Interviewer: What is the target?

Designer: A protein from bdelloid rotifers containing a proteasome activator complex subunit 4 C-terminal domain; our sequence may be just one domain. The site spans helices and a loop at its C-terminal end. All structures and binding outcomes here are computed, not measured.

Interviewer: The target reads: MTFIAGVLGLCAIVLSSPYDIPTHVPDALMLLCEHLDDPDLIQKSIKQCLSEFRRTHHDSWHEHRERFTQDQLTILADALVSHNYYI

The starting nanobody, numbered sequentially rather than by an antibody scheme, reads: QVQLVESGGGSVQAGGSLRLSCAASGYTSSIKQLGWFRQAPGKEREGVAALLIEFNVTYYADSVKGRFTVSLDNAKNTVYLQMNSLKPEDTALYYCAAGEEESERRFRPSAYDYWGQGTQVTVSA

In silico complex, binder last:
């Protein structure tokens, strides 16, 4: 129970700035990606968060991706492309 | 419709470099991933490099990692393949490919919707 609350808290942080990338958001996304192999409830919550993040940041993504390292971008891309099954 | 035209192929000695270009025209805003493939005589077409445009993330086959680099010039709608430290086994017809959907199967030809005609690269010993 407390573990799912931690995931939901990270999701709230990620989604609180739909048109910007605050400095803590890349790290929060990386923590969420670390849990994509967790049990179904946690996995579904993370996938929903990542999908919503992509949707709200799509139009300005060219500028936003500058806030990430190349390794972070690769991890994020792999998470979004490999797990698009639920979308 | 998207049209792709490769150029820059030719003959070089082993250890040399070539830069391939792929000019895209038509409805290019629909393209989400780009790929480079090659086919040697009697072999199946194999993926060597890919680019997810939105993420700006690149992938390479193990056989070319560290030697080949893909890049995109959005202003010219042109994708490049820089090939360094070329080996005779890199000899092949090289194709540019474009896909409207991102795919984890980015080295499979079936992941791409549009193809160029190919440009020949020949590497002599």
């Amino acid at each position: 129970m407390t573990f799912i609350a931690g995931v939901l808290g990270l999701c709230a942080i990620v989604l609180s700035s739909p048109y910007d990338i605050p400095t803590h958001v890349p790290d929060a996304l990386m923590l969420l990606c670390e849990h994509l192999d967790d049990p179904d409830l946690i996995q579904k919550s993370i996938k929903q968060c990542l999908s919503e993040f992509r949707r709200t940041h799509h139009d300005s993504w060219h500028e936003h991706r500058e806030r990430f390292t190349q390794d972070q971008l690769t991890i994020l891309a792999d998470a979004l492309v490999s797990h698009n099954y639920y979308i | 419709q998207v049209q792709l035209v490769e150029s820059g192929g030719g003959s070089v000695q082993a250890g040399g470099s070539l830069r391939l270009s792929c000019a895209a025209s038509g409805y290019t805003s629909s393209i989400k991933q780009l790929g480079w493939f090659r086919q040697a005589p009697g072999k199946e077409r194999e993926g060597v490099a890919a680019l997810l445009i939105e993420f700006n993330v690149t992938y390479y086959a193990d056989s070319v990692k560290g030697r080949f680099t893909v890049s995109l010039d959005n202003a010219k709608n042109t994708v490049y393949l820089q090939m360094n430290s070329l080996k005779p086994e890199d000899t092949a017809l090289y194709y540019c490919a474009a896909g409207e959907e991102e795919s984890e199967r980015r080295f499979r030809p079936s992941a791409y919707d549009y193809w160029g005609q190919g440009t020949q690269v020949t590497v002599s010993a």

How do they meet?

Designer: The binder's CDR2 loop lies against the target's helices, from Arg54 to Leu80, while CDR3 reaches the target's Arg54, Val81 and Ser82.

Interviewer: Substitutions are always in the binder. The first round takes phenylalanine 55 to leucine and serine 103 to phenylalanine.

Designer: Predicted affinity is much higher, making this the current lead. Leu55 keeps the old ring's contacts and adds the target's Trp61, plus backbone hydrogen bonds to Trp61 and Arg65. Where serine only grazed the target's Val81, Phe103 lies against Ser82, Asn84 and Ile87. Either substitution could be responsible.

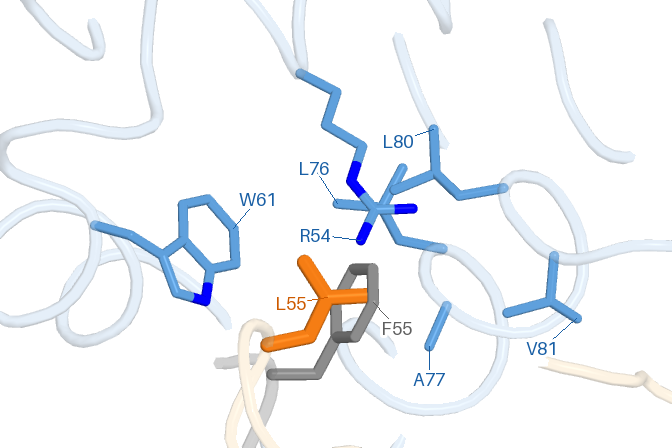
Phenylalanine 55 to leucine near target Arg54, Trp61 and Leu80, with the old side chain gray, the new orange and the target blue. Dashes in these pictures mark polar contacts in a single prediction; the text follows the consensus of the predictions, so the two can differ.

Interviewer: What about leucine 55 to phenylalanine, asparagine 56 to glycine, glutamate 104 to aspartate and alanine 111 to glycine?

Designer: That ranks far lower. Phe55 gives up the target's Trp61, Gly56 scarcely reaches its Arg65, and Asp104 loses a backbone hydrogen bond with its Ser82, though gaining a bond to His83. Position 111 stays peripheral.

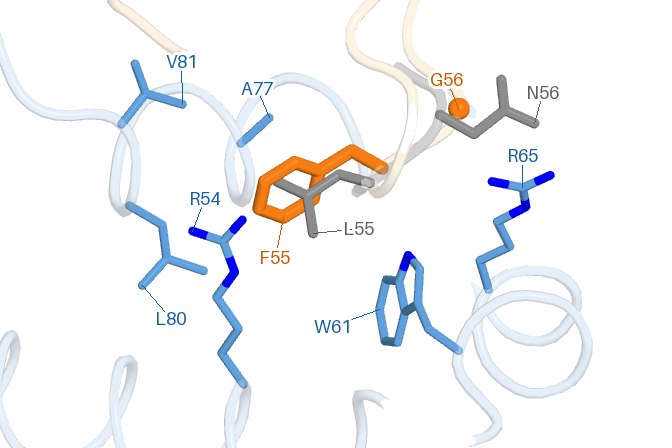
Leucine 55 to phenylalanine and asparagine 56 to glycine, near target Trp61 and Arg65.

Interviewer: And arginine 105 to glycine with serine 110 to isoleucine?

Designer: It is far less likely to bind, by the model, which finds no reliable placement. Arg105 had hydrogen-bonded to the backbone of the target's Tyr85, while Ser110 hardly touched anything, so losing the arginine is the likelier cause.

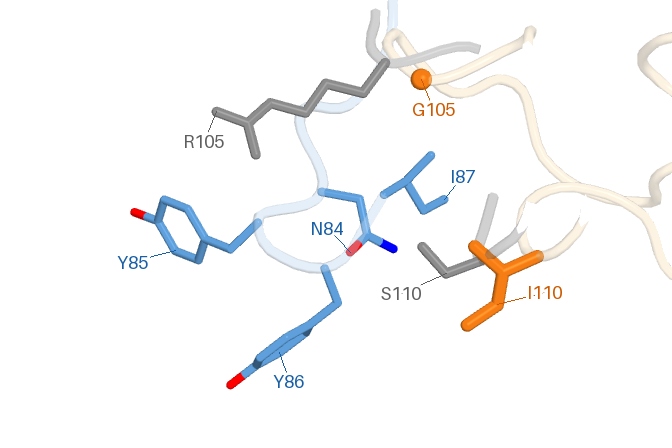
Arginine 105 to glycine and serine 110 to isoleucine, near target Tyr85 and Ile87.

Interviewer: Leucine 52 to isoleucine and phenylalanine 103 to glutamate?

Designer: The pair is predicted to weaken binding. Position 52 makes only glancing contact either way. Glu103 lets go of the target's Asn84 and Ile87, and neighboring hydrogen bonds to Ser82 and Tyr85 vanish, suggesting the ring steadies CDR3.

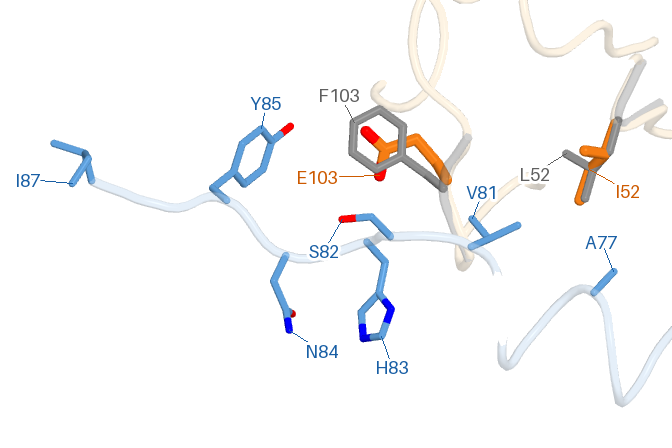
Phenylalanine 103 to glutamate and leucine 52 to isoleucine, near target Val81, Ser82 and Ile87.

Interviewer: How about leucine 55 to tyrosine and glutamate 104 to methionine?

Designer: Predicted affinity is much lower, and the binding geometry is uncertain. Tyrosine may be too bulky for leucine's place between the target's Trp61 and Leu80, but methionine could share the blame.

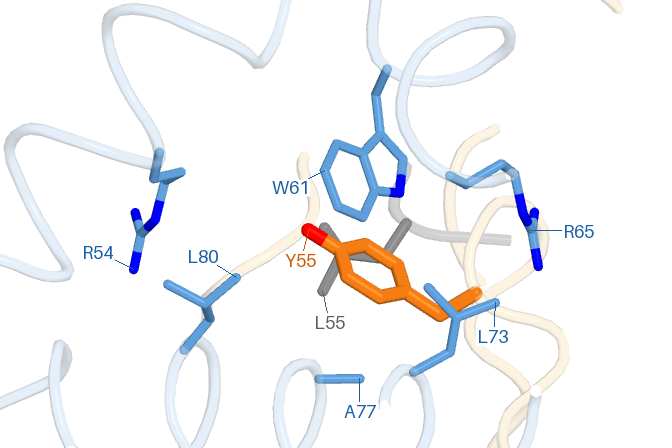
Leucine 55 to tyrosine, near target Trp61, Ala77 and Leu80.

Interviewer: Next come asparagine 56 to glutamate, threonine 58 to serine, tyrosine 59 to tryptophan and glutamate 102 to alanine.

Designer: This ranks higher and becomes the current lead. Glu56 adds a salt bridge with the target's Arg65 and a hydrogen bond to His62, plausibly the main gain. Trp59 trades hydrogen bonds to the target's Thr74 and Asp78 for contact with Ala77, and Ser58 has no lasting contact. Ala102 sheds a salt bridge to the target's Arg54 but keeps its backbone bond with Ser82.

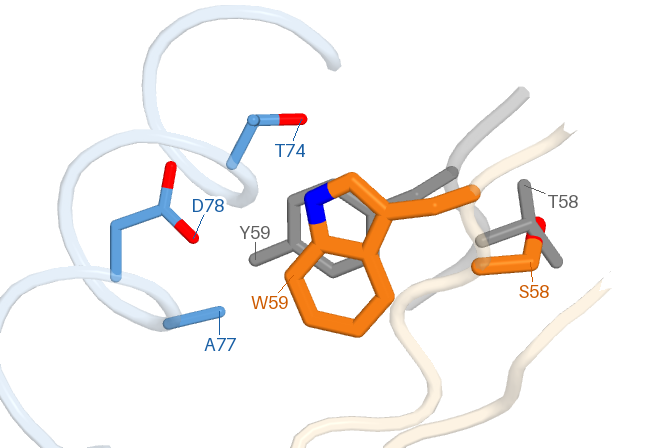
Tyrosine 59 to tryptophan and threonine 58 to serine, near target Thr74, Ala77 and Asp78.

Interviewer: From there, glutamate 56 to aspartate and phenylalanine 103 to serine?

Designer: Together they are computed to be strongly unfavorable. Aspartate keeps the charge but seems too short, losing the target's His62 and the Arg65 salt bridge. With Ser103, CDR3's backbone bonds to the target's Ser82 disappear too.

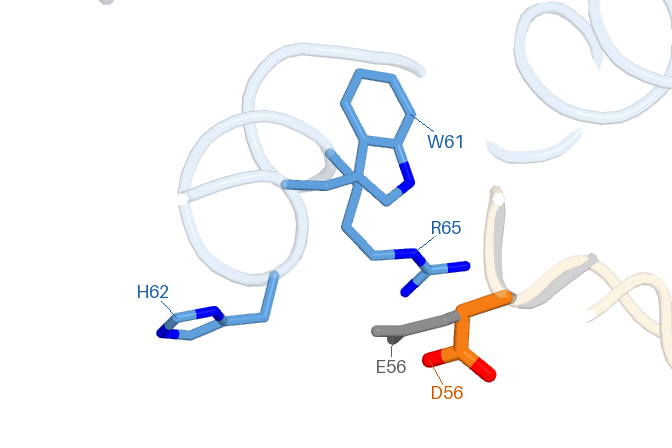
Glutamate 56 to aspartate, near target His62 and Arg65.

Interviewer: What of glutamate 104 to isoleucine and serine 110 to asparagine?

Designer: This design is more likely to bind, by the model, and takes over as the current lead. Ile104 retains the target's Ser82 and His83 and adds Asp78 and Val81. It probably helps by covering valine and removing a negative charge near aspartate. Asn110, like serine, only brushes the target's Ile87.

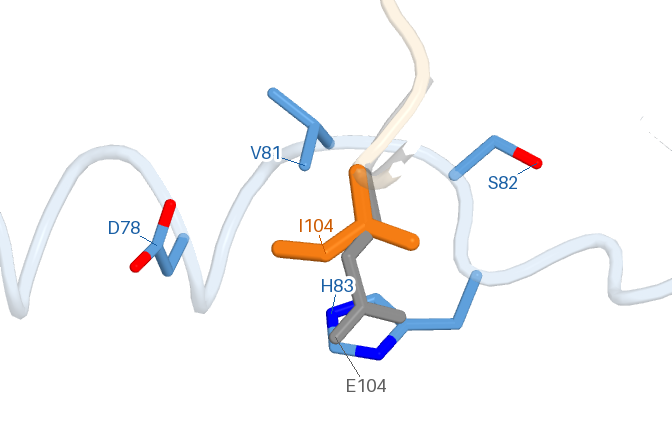
Glutamate 104 to isoleucine, near target Asp78, Val81 and His83.

Interviewer: Then isoleucine 104 to arginine and arginine 105 to isoleucine?

Designer: That is predicted to weaken binding greatly. Arg104 gains hydrogen bonds to the target's Asp78 and His83 but loses the backbone pairing with Ser82. Ile105 cannot replace arginine's bonds to the target backbone at Tyr85 and Ile87. Placement apparently matters more than overall charge.

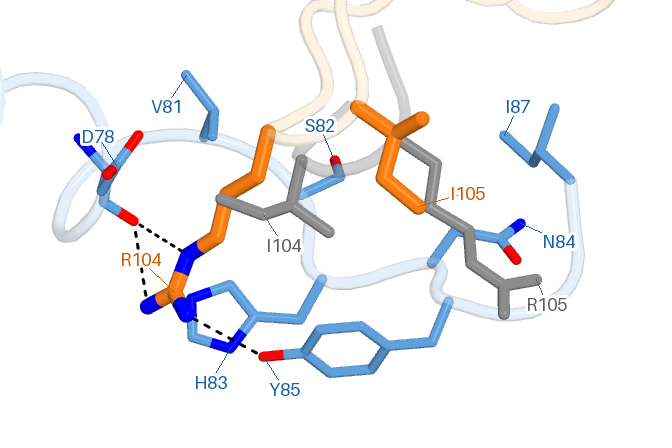
Isoleucine 104 to arginine and arginine 105 to isoleucine, near target Asp78, Tyr85 and Ile87.

Interviewer: Isoleucine 104 to aspartate with arginine 108 to glutamate?

Designer: It ranks far lower. Asp104 only skims the target's Val81 and His83, and Glu108 abandons arginine's hydrogen bond to the target's Ile87. Repulsion from the target's Asp78 and C-terminal carboxylate could explain both.

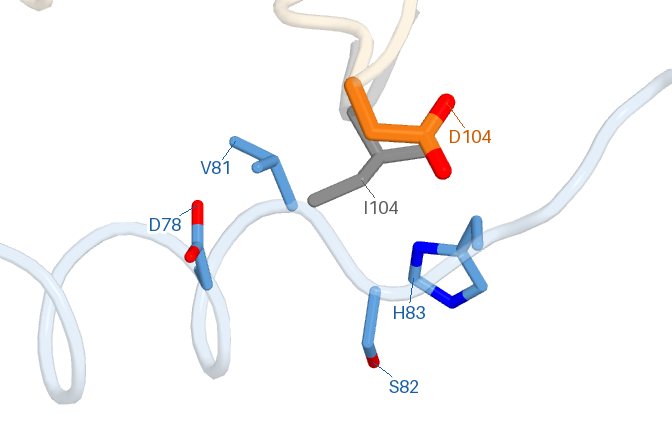
Isoleucine 104 to aspartate, near target Asp78, Val81 and His83.

Interviewer: And phenylalanine 103 to isoleucine with isoleucine 104 to leucine?

Designer: Predicted affinity is far lower. Ile103 misses the target's Asn84 and Ile87, Leu104 keeps its side-chain contacts but loses the bond with the target's Ser82, and the binder's Arg105 loses its hydrogen bonds. Hydrophobicity alone seems insufficient.

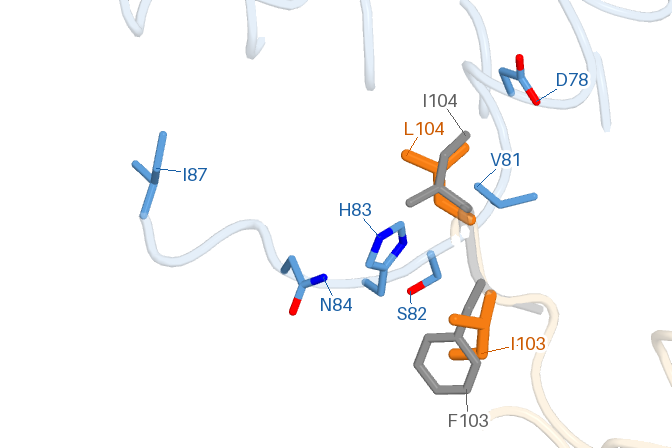
Isoleucine 104 to leucine and phenylalanine 103 to isoleucine, near target Ser82, Asn84 and Ile87.

Interviewer: What about glutamate 54 to aspartate, glutamate 101 to aspartate, isoleucine 104 to valine and alanine 111 to aspartate?

Designer: The combination is computed to be very unfavorable. Asp54 still pairs with the target's Arg54, and positions 101 and 111 lose only faint contacts. The binder shifts, with Val104 leaving the target's Ser82 and His83 for Ala77. No single cause stands out.

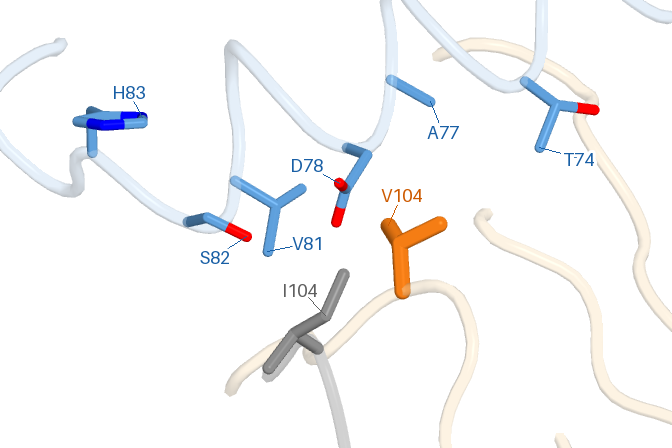
Isoleucine 104 to valine, near target Ala77, Val81 and His83.

Interviewer: Now leucine 52 to tryptophan, leucine 55 to phenylalanine, isoleucine 104 to asparagine and arginine 105 to tryptophan.

Designer: By the model, binding is much less likely, and no dependable complex emerges. Larger rings may crowd the leucines' places around the target's Ala77, while CDR3 gives up side chains that held the target's Val81 and Ile87.

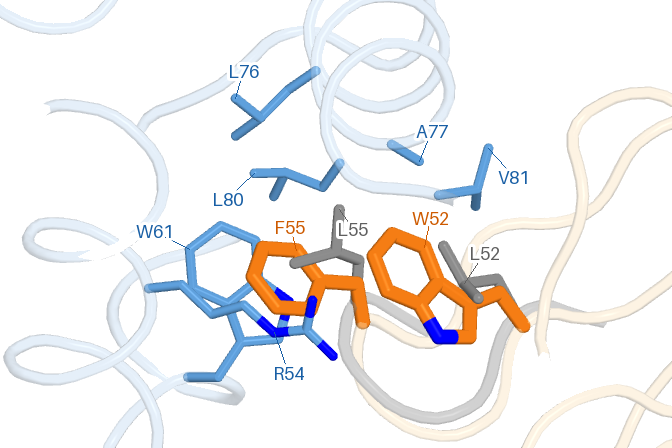
Leucine 55 to phenylalanine and leucine 52 to tryptophan, near target Trp61, Ala77 and Val81.

Interviewer: Leucine 52 to tyrosine and glutamate 54 to glutamine?

Designer: These are predicted to weaken binding sharply, although Tyr52 adds contacts with the target's Arg54 and Leu80. Gln54 reduces the salt bridge with that arginine to a hydrogen bond, which may be the greater cost.

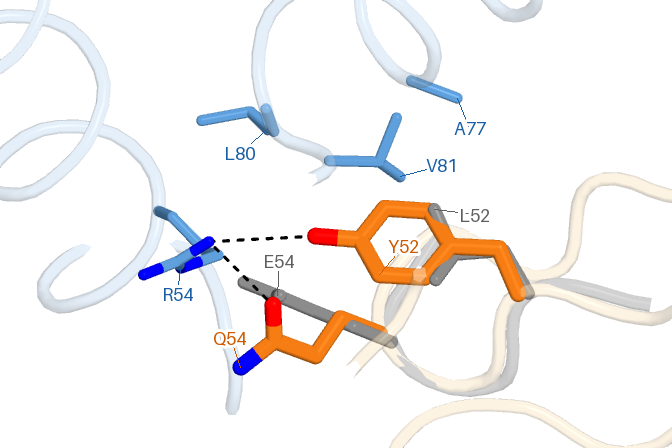
Leucine 52 to tyrosine and glutamate 54 to glutamine, near target Arg54 and Leu80.

Interviewer: How do glutamate 56 to asparagine and phenylalanine 103 to serine fare?

Designer: Restoring these starting residues ranks much lower. Asn56 keeps only a backbone bond to the target's Arg65, and Ser103 again falls short of the target's Asn84 and Ile87. Both loops appear to loosen.

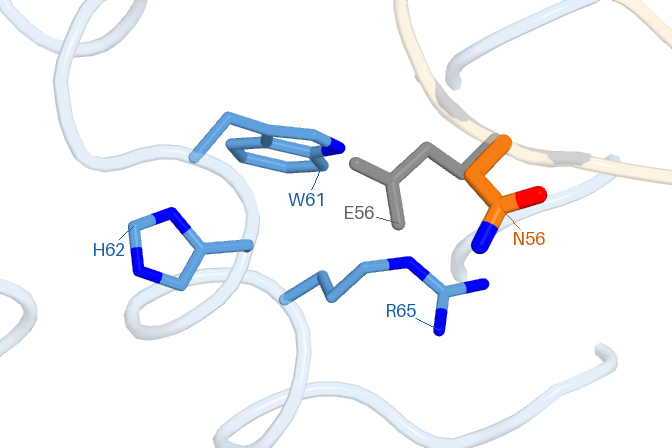
Glutamate 56 to asparagine, near target His62 and Arg65.

Interviewer: And glutamate 56 to glutamine with alanine 102 to isoleucine?

Designer: Predicted affinity is far lower, with no trustworthy pose. Glutamine has the length but not the charge for the target's Arg65, and branched isoleucine might disturb the backbone pairing with its Ser82.

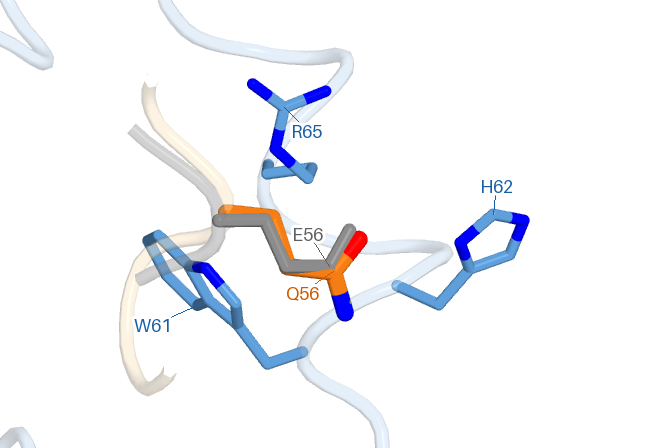
Glutamate 56 to glutamine, near target His62 and Arg65.

Interviewer: Which design comes out best?

Designer: The lead from the eighth round, which ranks far above the start and has a confidently predicted interface: QVQLVESGGGSVQAGGSLRLSCAASGYTSSIKQLGWFRQAPGKEREGVAALLIELEVSWYADSVKGRFTVSLDNAKNTVYLQMNSLKPEDTALYYCAAGEEAFIRRFRPNAYDYWGQGTQVTVSA

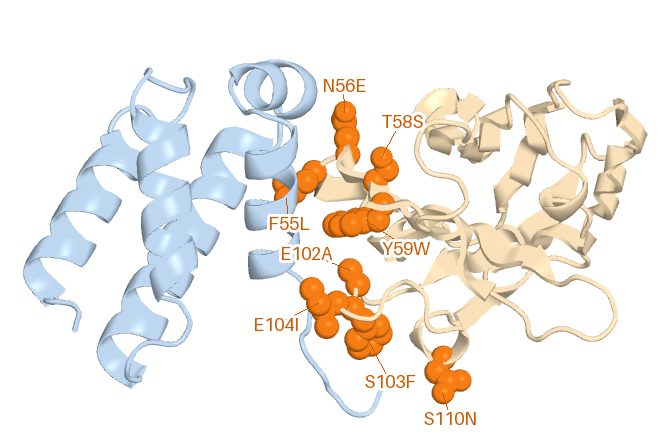
The final complex, target pale blue and binder pale orange, with side chains that differ from the start as orange spheres.

Interviewer: So what does this target want?

Designer: Substitutions always came in groups, so individual roles are inferred. In CDR2, the predictions favor glutamates at 54 and 56, facing the target's Arg54 and Arg65. They also favor leucines at 52 and 55 against the nonpolar patch of target Trp61, Ala77, Leu80 and Val81, with the binder's Val57 and Trp59 alongside.

In CDR3, they favor alanine at 102 and isoleucine at 104, both pairing backbones with the target's Ser82, and phenylalanine at 103 reaching its Ile87. Arginines at 105 and 108 hold the target's terminal backbone, while the binder's Arg106, never varied, pairs with the target's Asp78.

They disfavor aromatic rings at 52 and 55, neutral residues at 54, shorter or neutral ones at 56, acids at 103, 104 and 108, and losing the ring at 103 or the arginine at 105.